An antibody Fv against a RelE/ParE family toxin

The target is a RelE/ParE family toxin from a type II toxin-antitoxin system of Polyangiaceae, and the binder is an antibody Fv. All structures here are models, and every effect on binding comes from computation rather than experiment.

Target sequence: MTDVRFARRALGELERIEAWCQANATGLWSTFVAELAQAVRLLRAVPELGAEYQAGPAGVRRLLLEKTQFYVYYRYHPTKALVVILSIWSTRRRRSPSLR

Starting heavy and light chains: VH: QVQLVQSGAEVKKPGSSVKVSCKASGGTISKFFISWVRQAPGQGLEWMGWIWSLFDLTNYAQKFQGRVIITADESSNTAYMELNSLKSEDTAVYYCAKDKPFDGYNSDNVHELILDIWGQGTMVTVSS VL: DIVLTQTPLSLPVSLGDQASISCRSSQSLLDGDGDNDLHWYLQKPGQSPKLLIYKGSNRASGVPDRFSGSGSGTDFTLKISRVEAEDLGVYFCSQGGDDDTATFGAGTKLELK

Folding the sequences together gives this model.
């Protein structure tokens, strides 16, 4: 129904998250992938599920992956029936992602 | 280093279906966008669709929507392209190709397809 | 839909010549970060296509430095500074950013005179 796609930045962050998990917390990667896959399914069905991200650019929403403590930052384009995942960002990081 | 090895040539009758396999080695197929591209004899390249099975995502070219089914089987590390209701104009070499990994790009644009590793191709001939 | 127009369709050369192949897009391929979503492939006779240049000007791994890509927006050029026998074949430009789909130019055949 609604397409979900990943911005180039988000794909690069996935590579870095995988590398970090392999070096530091090998069980975390499989849990994270399961949580993100579920988030993708939810966003297909309910693209406005995530709360509006007030500190970000207009139209940006975010969804918390509760087990792994990552936010999924995304923009929903209703006229295109499209969700674009902009960034995947740990809540434990001091800085917020620089979004456009 | 990732390699893609495809199944052998097939001869099919009009109205039937074909399922071509693309086995990956040197990498896990679920991590890549796997595209299928075809080339009719003497013609150019025509993109058919991709799969990113890690997140259960597919995208098909409009021309093939409803006729093509792209799947992956993680246990065999193999992607498949099935083309239904074959016609003589479907006679072509069918390639699978994997997406180039990111190299630290900062963009909120959608992923773009850069096909860096290609399978050897599978000739599918549709004749009565 | 984005249309890619390649010129020439056939380019006869002698070995050692410089070759120049053009790809023109019906829409700008420049993204918001200043990158060009335009890529070049070579298909040698009887072989699969191989990636040569990505994002307008970046050489893929193992591609000799005699290959260079240039241009921005709608007009792109692939240059070969000194053509060698292994460079013969069909060159395709492509774009892959419109709705995460790909389209290809019609190809330019580089062949001996």
């Amino acid at each position: 129904m609604t397409d979900v796609r990943f911005a180039r930045r988000a794909l690069g962050e996935l590579e870095r998250i995988e590398a970090w998990c392999q070096a530091n917390a090998t069980g975390l990667w499989s849990t994270f992938v399961a949580e993100l896959a579920q988030a993708v399914r939810l966003l297909r069905a309910v693209p406005e599920l995530g709360a509006e991200y007030q500190a970000g650019p207009a139209g940006v929403r975010r969804l918390l992956l509760e087990k792994t403590q990552f936010y999924v930052y995304y923009r929903y384009h209703p006229t295109k029936a499209l969700v674009v995942i902009l960034s995947i960002w740990s809540t434990r990081r001091r800085r917020s992602p620089s979004l456009r | 280093q990732v390699q893609l090895v495809q199944s052998g040539a097939e001869v099919k009758k009009p109205g039937s279906s074909v399922k071509v396999s693309c086995k990956a080695s040197g990498g896990t197929i679920s991590k890549f966008f796997i595209s299928w591209v075809r080339q009719a004899p003497g013609q150019g390249l025509e993109w058919m669709g991709w799969i990113w099975s890690l997140f259960d995502l597919t995208n098909y070219a409009q021309k093939f929507q409803g006729r093509v089914i792209i799947t992956a089987d993680e246990s065999s590390n193999t992607a498949y392209m099935e083309l239904n209701s074959l016609k003589s104009e479907d006679t072509a070499v069918y390639y699978c190709a994997k997406d180039k990994p990111f190299d630290g790009y900062n963009s909120d644009n959608v992923h773009e397809l850069i096909l860096d590793i290609w399978g050897q191709g599978t000739m599918v001939t549709v004749s009565s | 839909d984005i249309v890619l127009t390649q010129t020439p369709l056939s380019l006869p050369v002698s070995l050692g010549d410089q070759a120049s192949i053009s790809c023109r897009s019906s829409q700008s391929l420049l993204d918001g970060d200043g990158d060009n979503d335009l890529h070049w492939y070579l298909q040698k006779p009887g072989q699969s296509p191989k990636l040569l240049i990505y994002k307008g000007s970046n050489r893929a791994s193992g591609v000799p430095d005699r290959f260079s890509g240039s241009g921005s927006g709608t007009d792109f050029t692939l240059k070969i500074s000194r053509v060698e026998a292994e460079d013969l074949g069909v060159y395709f430009c492509s774009q892959g950013g419109d709705d995460d789909t790909a389209t290809f130019g019609a190809g330019t055949k580089l062949e001996l005179k």

Numbering is sequential along each chain; antibody residues are marked heavy or light, and the rest are the toxin's. The site combines a strand carrying Arg5 and Phe6, a helix carrying Arg8, Arg9 and Leu11, another helix around Leu36, and the tail at Arg100. At the start, heavy CDR-H2 covers the hydrophobic part, CDR-H3 runs along the toxin's backbone, and light-chain aspartates face the arginines.

The first design combines heavy Trp52→His, Phe102→Leu and Glu112→Leu. The tryptophan lies against Phe6, Leu11 and Leu14, the phenylalanine against Arg8 and Leu11, and the glutamate pairs with Arg8. The bottom line is much poorer predicted binding, with no reliable pose. Shrinking two hydrophobic contacts while removing a charge partner is probably too much, though the costs cannot be separated.

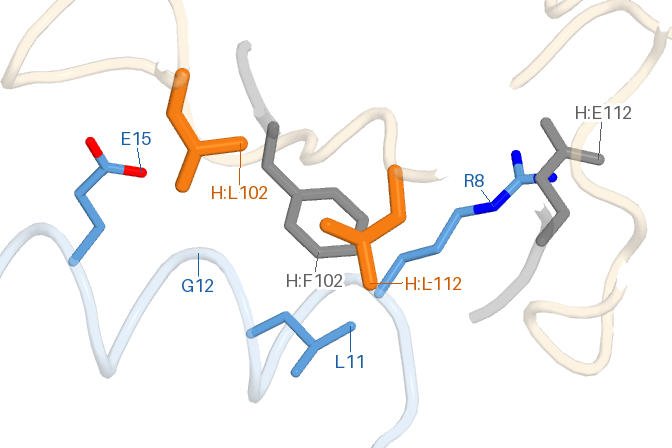
Heavy Phe102→Leu and Glu112→Leu near Arg8 and Leu11, with old side chains gray, new ones orange and the target's residues blue. Each close-up shows one of several predicted models, with close polar atoms joined by dashes; the text goes by what most predictions agree on, which may be fewer bonds.

Again from the start, we have heavy Trp52→Phe, on that same hydrophobic patch, and light Asp100→Asn, where the aspartate rests on Arg5. Basically, the pair pushes predicted binding upward, and this becomes the current lead. Heavy Phe52 keeps Phe6 and Leu11, and light Asn100 stays on Arg5. Heavy Phe33 now reaches Leu11 and heavy Asp108 pairs with Arg9, although light Asp99 loses a hydrogen bond to Arg5. The smaller ring may let neighboring loops settle closer.

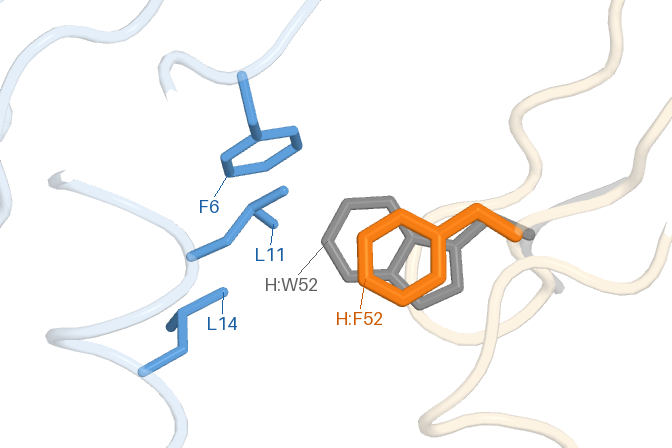
Heavy Trp52→Phe beside Phe6, Leu11 and Leu14.

Next come heavy Pro101→Arg and Phe102→Tyr in CDR-H3, where the proline grazes Glu15 and the phenylalanine sits on Leu11. Predicted binding is far worse than the current lead's, and the complex cannot be modelled with confidence. The proline may be shaping the loop, or a hydroxyl may be unwelcome beside the leucine.

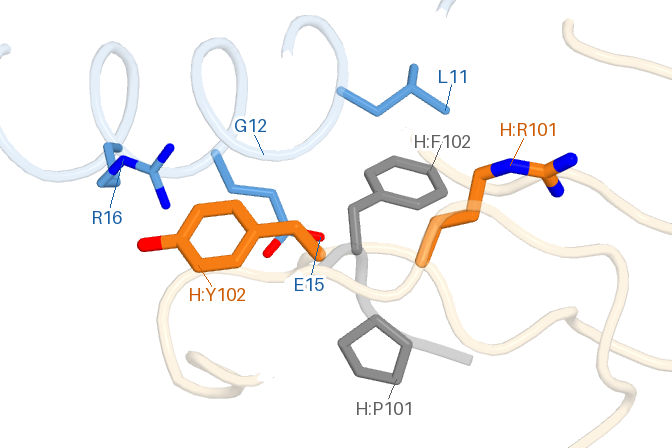
Heavy Pro101→Arg and Phe102→Tyr, laid onto the earlier pose near Leu11 and Glu15.

Another design makes heavy Phe52→Tyr, heavy Val110→Asn and light Asp37→Tyr. The original residues respectively cover Phe6 and Leu11, nestle against Arg5 and Val84, and form a salt bridge with Arg8. This set is predicted to underperform the current lead badly, and no dependable pose emerges. Adding polarity at two packing positions is a plausible cause.

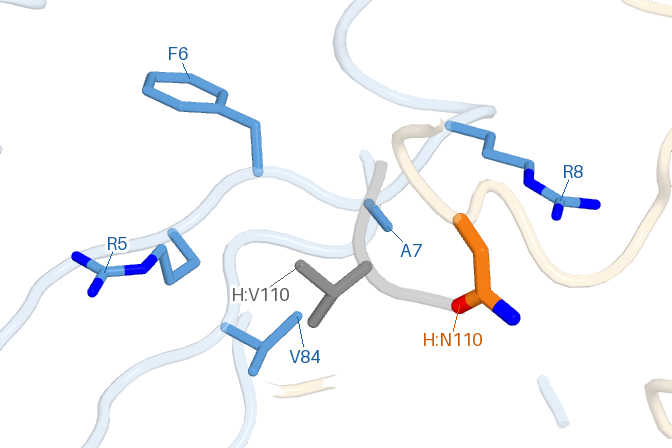
Heavy Val110→Asn, laid onto the earlier pose near Arg5 and Val84.

Heavy Val110→Glu then changes that valine alone, at its contact with Arg5 and Val84. The upshot is much weaker predicted binding, without a trustworthy pose. A neighboring arginine does not automatically call for an acid: this spot seems to need nonpolar packing, and a β-branched valine also suits the extended backbone that its neighbors pair with the toxin.

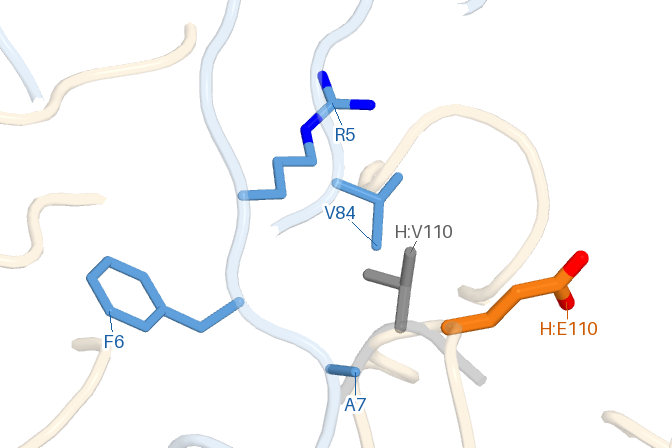
Heavy Val110→Glu beside Arg5 and Val84.

Heavy Phe52→Tyr returns with heavy Tyr105→Leu and light Asp31→Glu. The phenylalanine covers Phe6 and Leu11, the tyrosine leans on Arg16 and makes a backbone hydrogen bond to Arg9, and the aspartate pairs with Arg8. Together they drive predicted binding sharply down. The pose shifts: heavy Tyr52 only brushes Leu14 and heavy Leu105 holds no stable contact, though light Glu31 keeps the salt bridge. Heavy Phe55 trades Phe6 for Val33 and heavy Phe102 trades Leu11 for Arg16, so slipping off the hydrophobic patch may explain the loss.

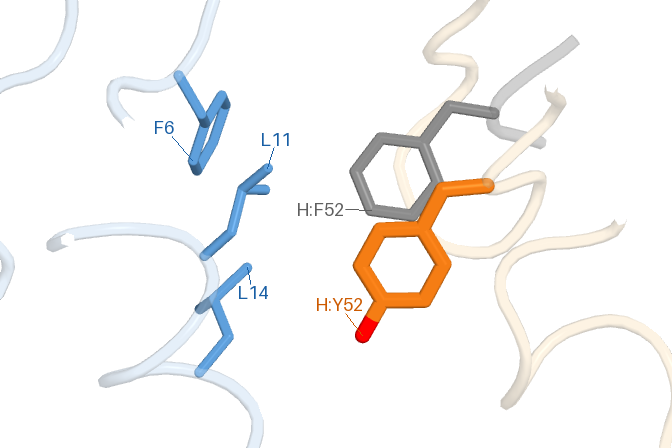
Heavy Phe52→Tyr with Phe6, Leu11 and Leu14.

Now take heavy Phe33→Trp, light Asp31→Glu and light Asn100→Glu, replacing contacts with Leu11, Arg8 and Arg5 respectively. Binding is computed to be far below the current lead's, and the pose is uncertain. All three side chains grow, so crowding could outweigh the extra negative charge.

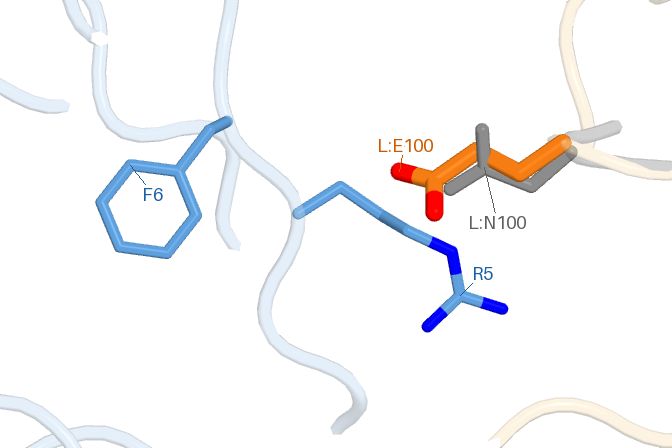
Light Asn100→Glu, laid onto the earlier pose near Arg5 and Phe6.

Heavy Glu112→His and light Asp31→Trp each replace an acid paired with Arg8. Set against the current lead, this design is predicted to fall far short, with no convincing pose. Rings can stack on arginine, but they are probably poor substitutes for two salt bridges.

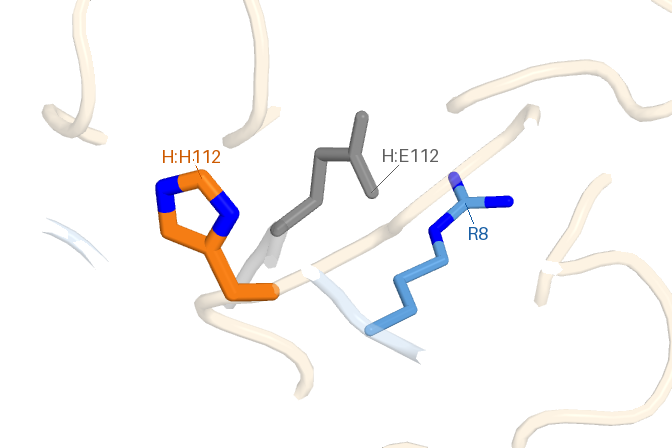
Heavy Glu112→His, laid onto the earlier pose beside Arg8.

Heavy Tyr105→Met and Ser107→Thr alter the middle of CDR-H3. The tyrosine contacts Arg9 and Arg16, while the serine lies against Arg8 and hydrogen-bonds to Arg9, backbone to backbone. The net result is far poorer predicted binding and no reliable placement. Threonine's extra methyl may disturb that close approach, but the methionine could also be responsible.

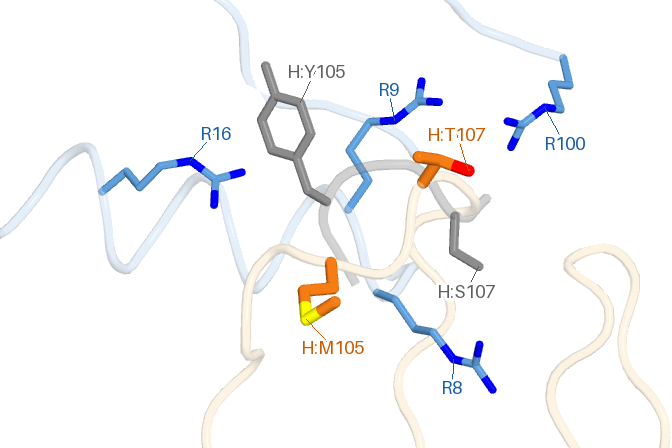
Heavy Tyr105→Met and Ser107→Thr, laid onto the earlier pose near Arg8, Arg9 and Arg16.

The following design has heavy Leu57→Phe, Asn106→Asp and Ser107→Tyr. The leucine touches Phe6, the asparagine makes a backbone hydrogen bond to Arg100, and the serine sits at Arg8 and Arg9. These send predicted binding steeply downward, leaving the pose unresolved. I suspect there is too little room for one or both new rings.

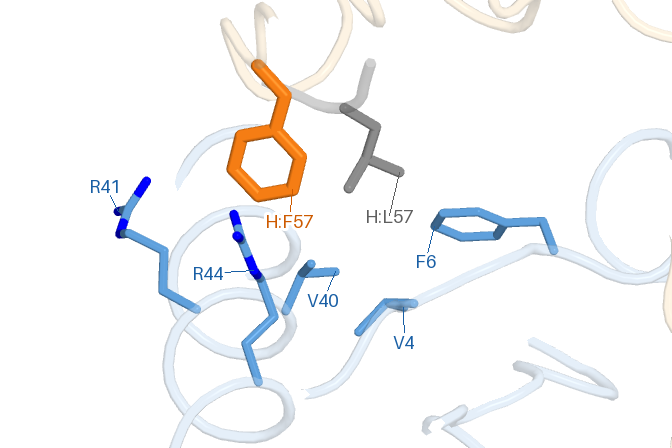
Heavy Leu57→Phe near Val4, Phe6 and Val40.

Then come heavy Trp50→Tyr, Leu57→Tyr and Asp108→Ser. The tryptophan rests on Arg5 and the leucine on Phe6; the aspartate pairs with Arg9, touches Leu86 and hydrogen-bonds to the backbone of Arg100. Expected binding is much worse than the current lead's, and the model finds no secure pose. Losing such a well-connected aspartate could be costly, though it is not tested alone.

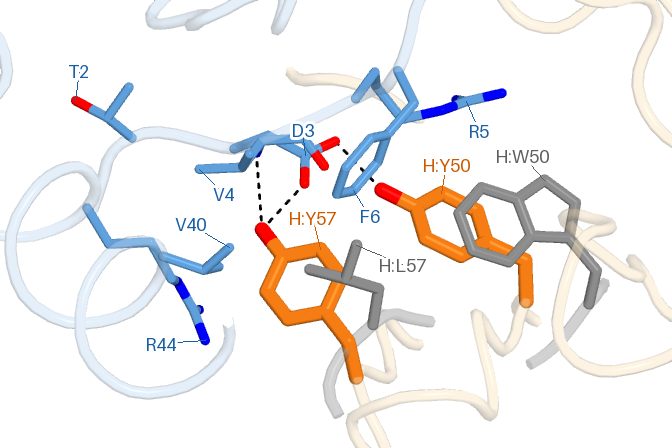
Heavy Trp50→Tyr and Leu57→Tyr near Val4, Arg5 and Phe6.

Heavy Tyr105→Glu is a single mutation at the residue contacting Arg9 and Arg16. It is predicted to outperform the current lead by a wide margin, and takes its place. The glutamate only skims Arg8 and Arg9, but heavy Phe102 gains contact with Arg8 and heavy Asn106 a hydrogen bond to Arg9. With no new salt bridge, the likely explanation is general attraction to this basic surface and a resettled loop. Neutral leucine and methionine, tried alongside other mutations, offer no such charge.

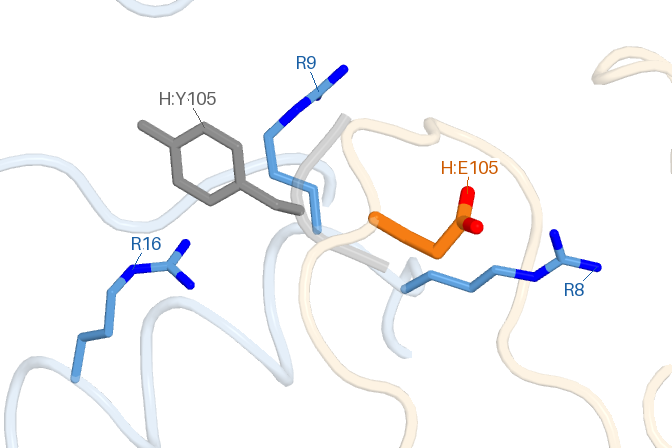
Heavy Tyr105→Glu near Arg8, Arg9 and Arg16.

On that background come heavy Phe102→Pro, heavy Glu112→Asp and light Asp37→Leu. All three original residues meet Arg8, the ring by packing and the acids through salt bridges. The bottom line is improved predicted binding, and all three carry forward in the current lead. Heavy Pro102 touches both Arg8 and Leu11, heavy Asp112 keeps its salt bridge, light Leu37 scarcely reaches Arg8, and heavy Asp108 picks up Arg75. Proline may stiffen the loop, and Arg8 apparently has enough other partners to spare one acid, but no mutation can be singled out.

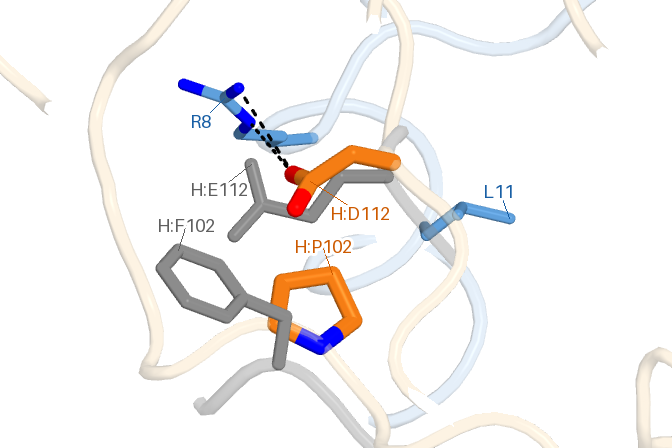
Heavy Phe102→Pro and Glu112→Asp beside Arg8 and Leu11.

Heavy Ser107→Gly removes the small side chain at the contact with Arg8 and the backbone of Arg9. On its own it pulls predicted binding far down, and confidence in the pose is lost. Glycine can still make backbone hydrogen bonds, so lost packing or added flexibility is the likelier cause. Since the threonine and tyrosine designs also fare poorly, serine may be just the size this position takes.

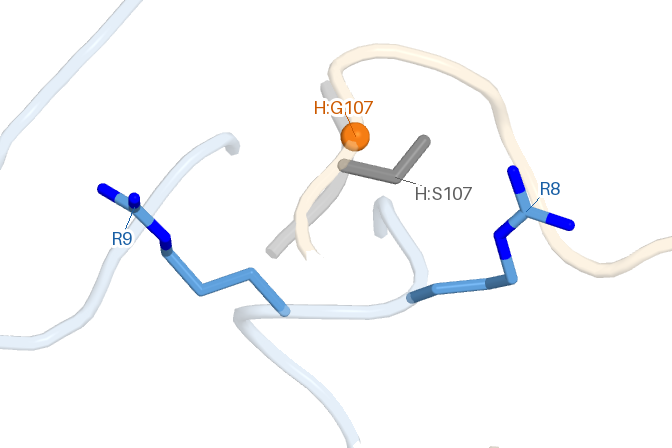
Heavy Ser107→Gly beside Arg8 and Arg9.

Light Asn100→Asp restores the starting residue where the asparagine packs and hydrogen-bonds with Arg5. Predicted binding is on par with the current lead's, so asparagine stays. The aspartate forms a salt bridge with Arg5, perhaps gaining little once the cost of shedding water is paid. This hints that heavy Trp52→Phe drove the earlier paired gain, although the background has since changed.

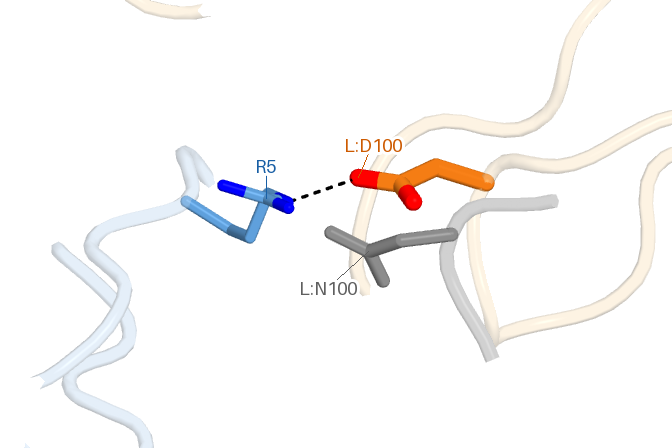
Light Asn100→Asp beside Arg5.

Heavy Pro102→Met and light Asn100→Trp replace the proline on Arg8 and Leu11 and the asparagine bonded to Arg5. The pair is predicted to trail the current lead by a long way. Both new side chains keep the packing partners, but the hydrogen bond to Arg5 disappears, as does the salt bridge from heavy Asp108 to Arg75. Those losses, or a looser loop, may account for the drop.

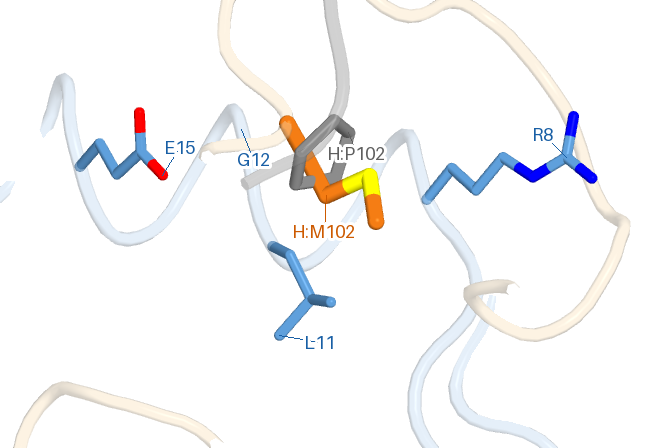
Heavy Pro102→Met near Arg8 and Leu11.

The best design overall carries heavy Trp52→Phe, Phe102→Pro, Tyr105→Glu and Glu112→Asp, with light Asp37→Leu and Asp100→Asn. Its modelled interface is confident, and it is predicted to bind far better than the start.

Final heavy and light chains: VH: QVQLVQSGAEVKKPGSSVKVSCKASGGTISKFFISWVRQAPGQGLEWMGWIFSLFDLTNYAQKFQGRVIITADESSNTAYMELNSLKSEDTAVYYCAKDKPPDGENSDNVHDLILDIWGQGTMVTVSS VL: DIVLTQTPLSLPVSLGDQASISCRSSQSLLDGDGDNLLHWYLQKPGQSPKLLIYKGSNRASGVPDRFSGSGSGTDFTLKISRVEAEDLGVYFCSQGGDDNTATFGAGTKLELK

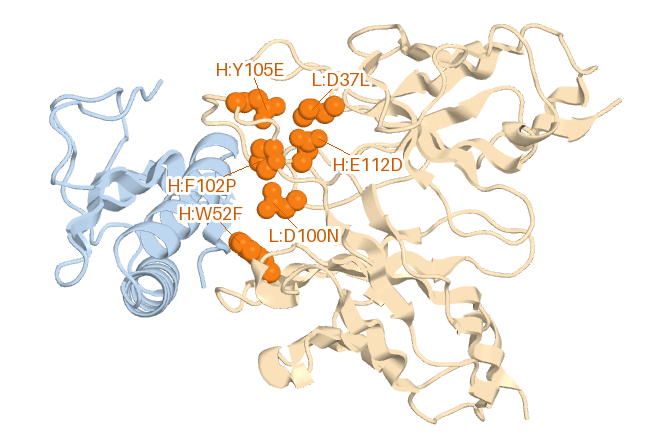
The whole final complex, with the target pale blue, the binder pale orange and the side chains that differ from the start as orange spheres.

For this target, the predictions favor nonpolar cover over Phe6, Leu11 and their neighbors, supplied by heavy Phe33, Phe52, Phe55 and Leu57. They favor a CDR-H3 whose heavy Ser107, Asn109 and His111 pair with the toxin's backbone, with compact proline at heavy 102 and valine at heavy 110. Around the arginines they favor acids: heavy Asp112 and light Asp31, Asp33 and Asp35 for Arg8, heavy Asp108 for Arg9 and Arg75, and heavy Glu105 nearby. Light 100 takes either asparagine or aspartate against Arg5.

The clearest things to avoid are an acid at heavy 110 and glycine at heavy 107. Less certainly, because the mutations come in groups, the predictions discourage polar rings at heavy 52, bulkier residues at heavy 57, heavy 107 or light 100, and stripping two acids from Arg8 at once.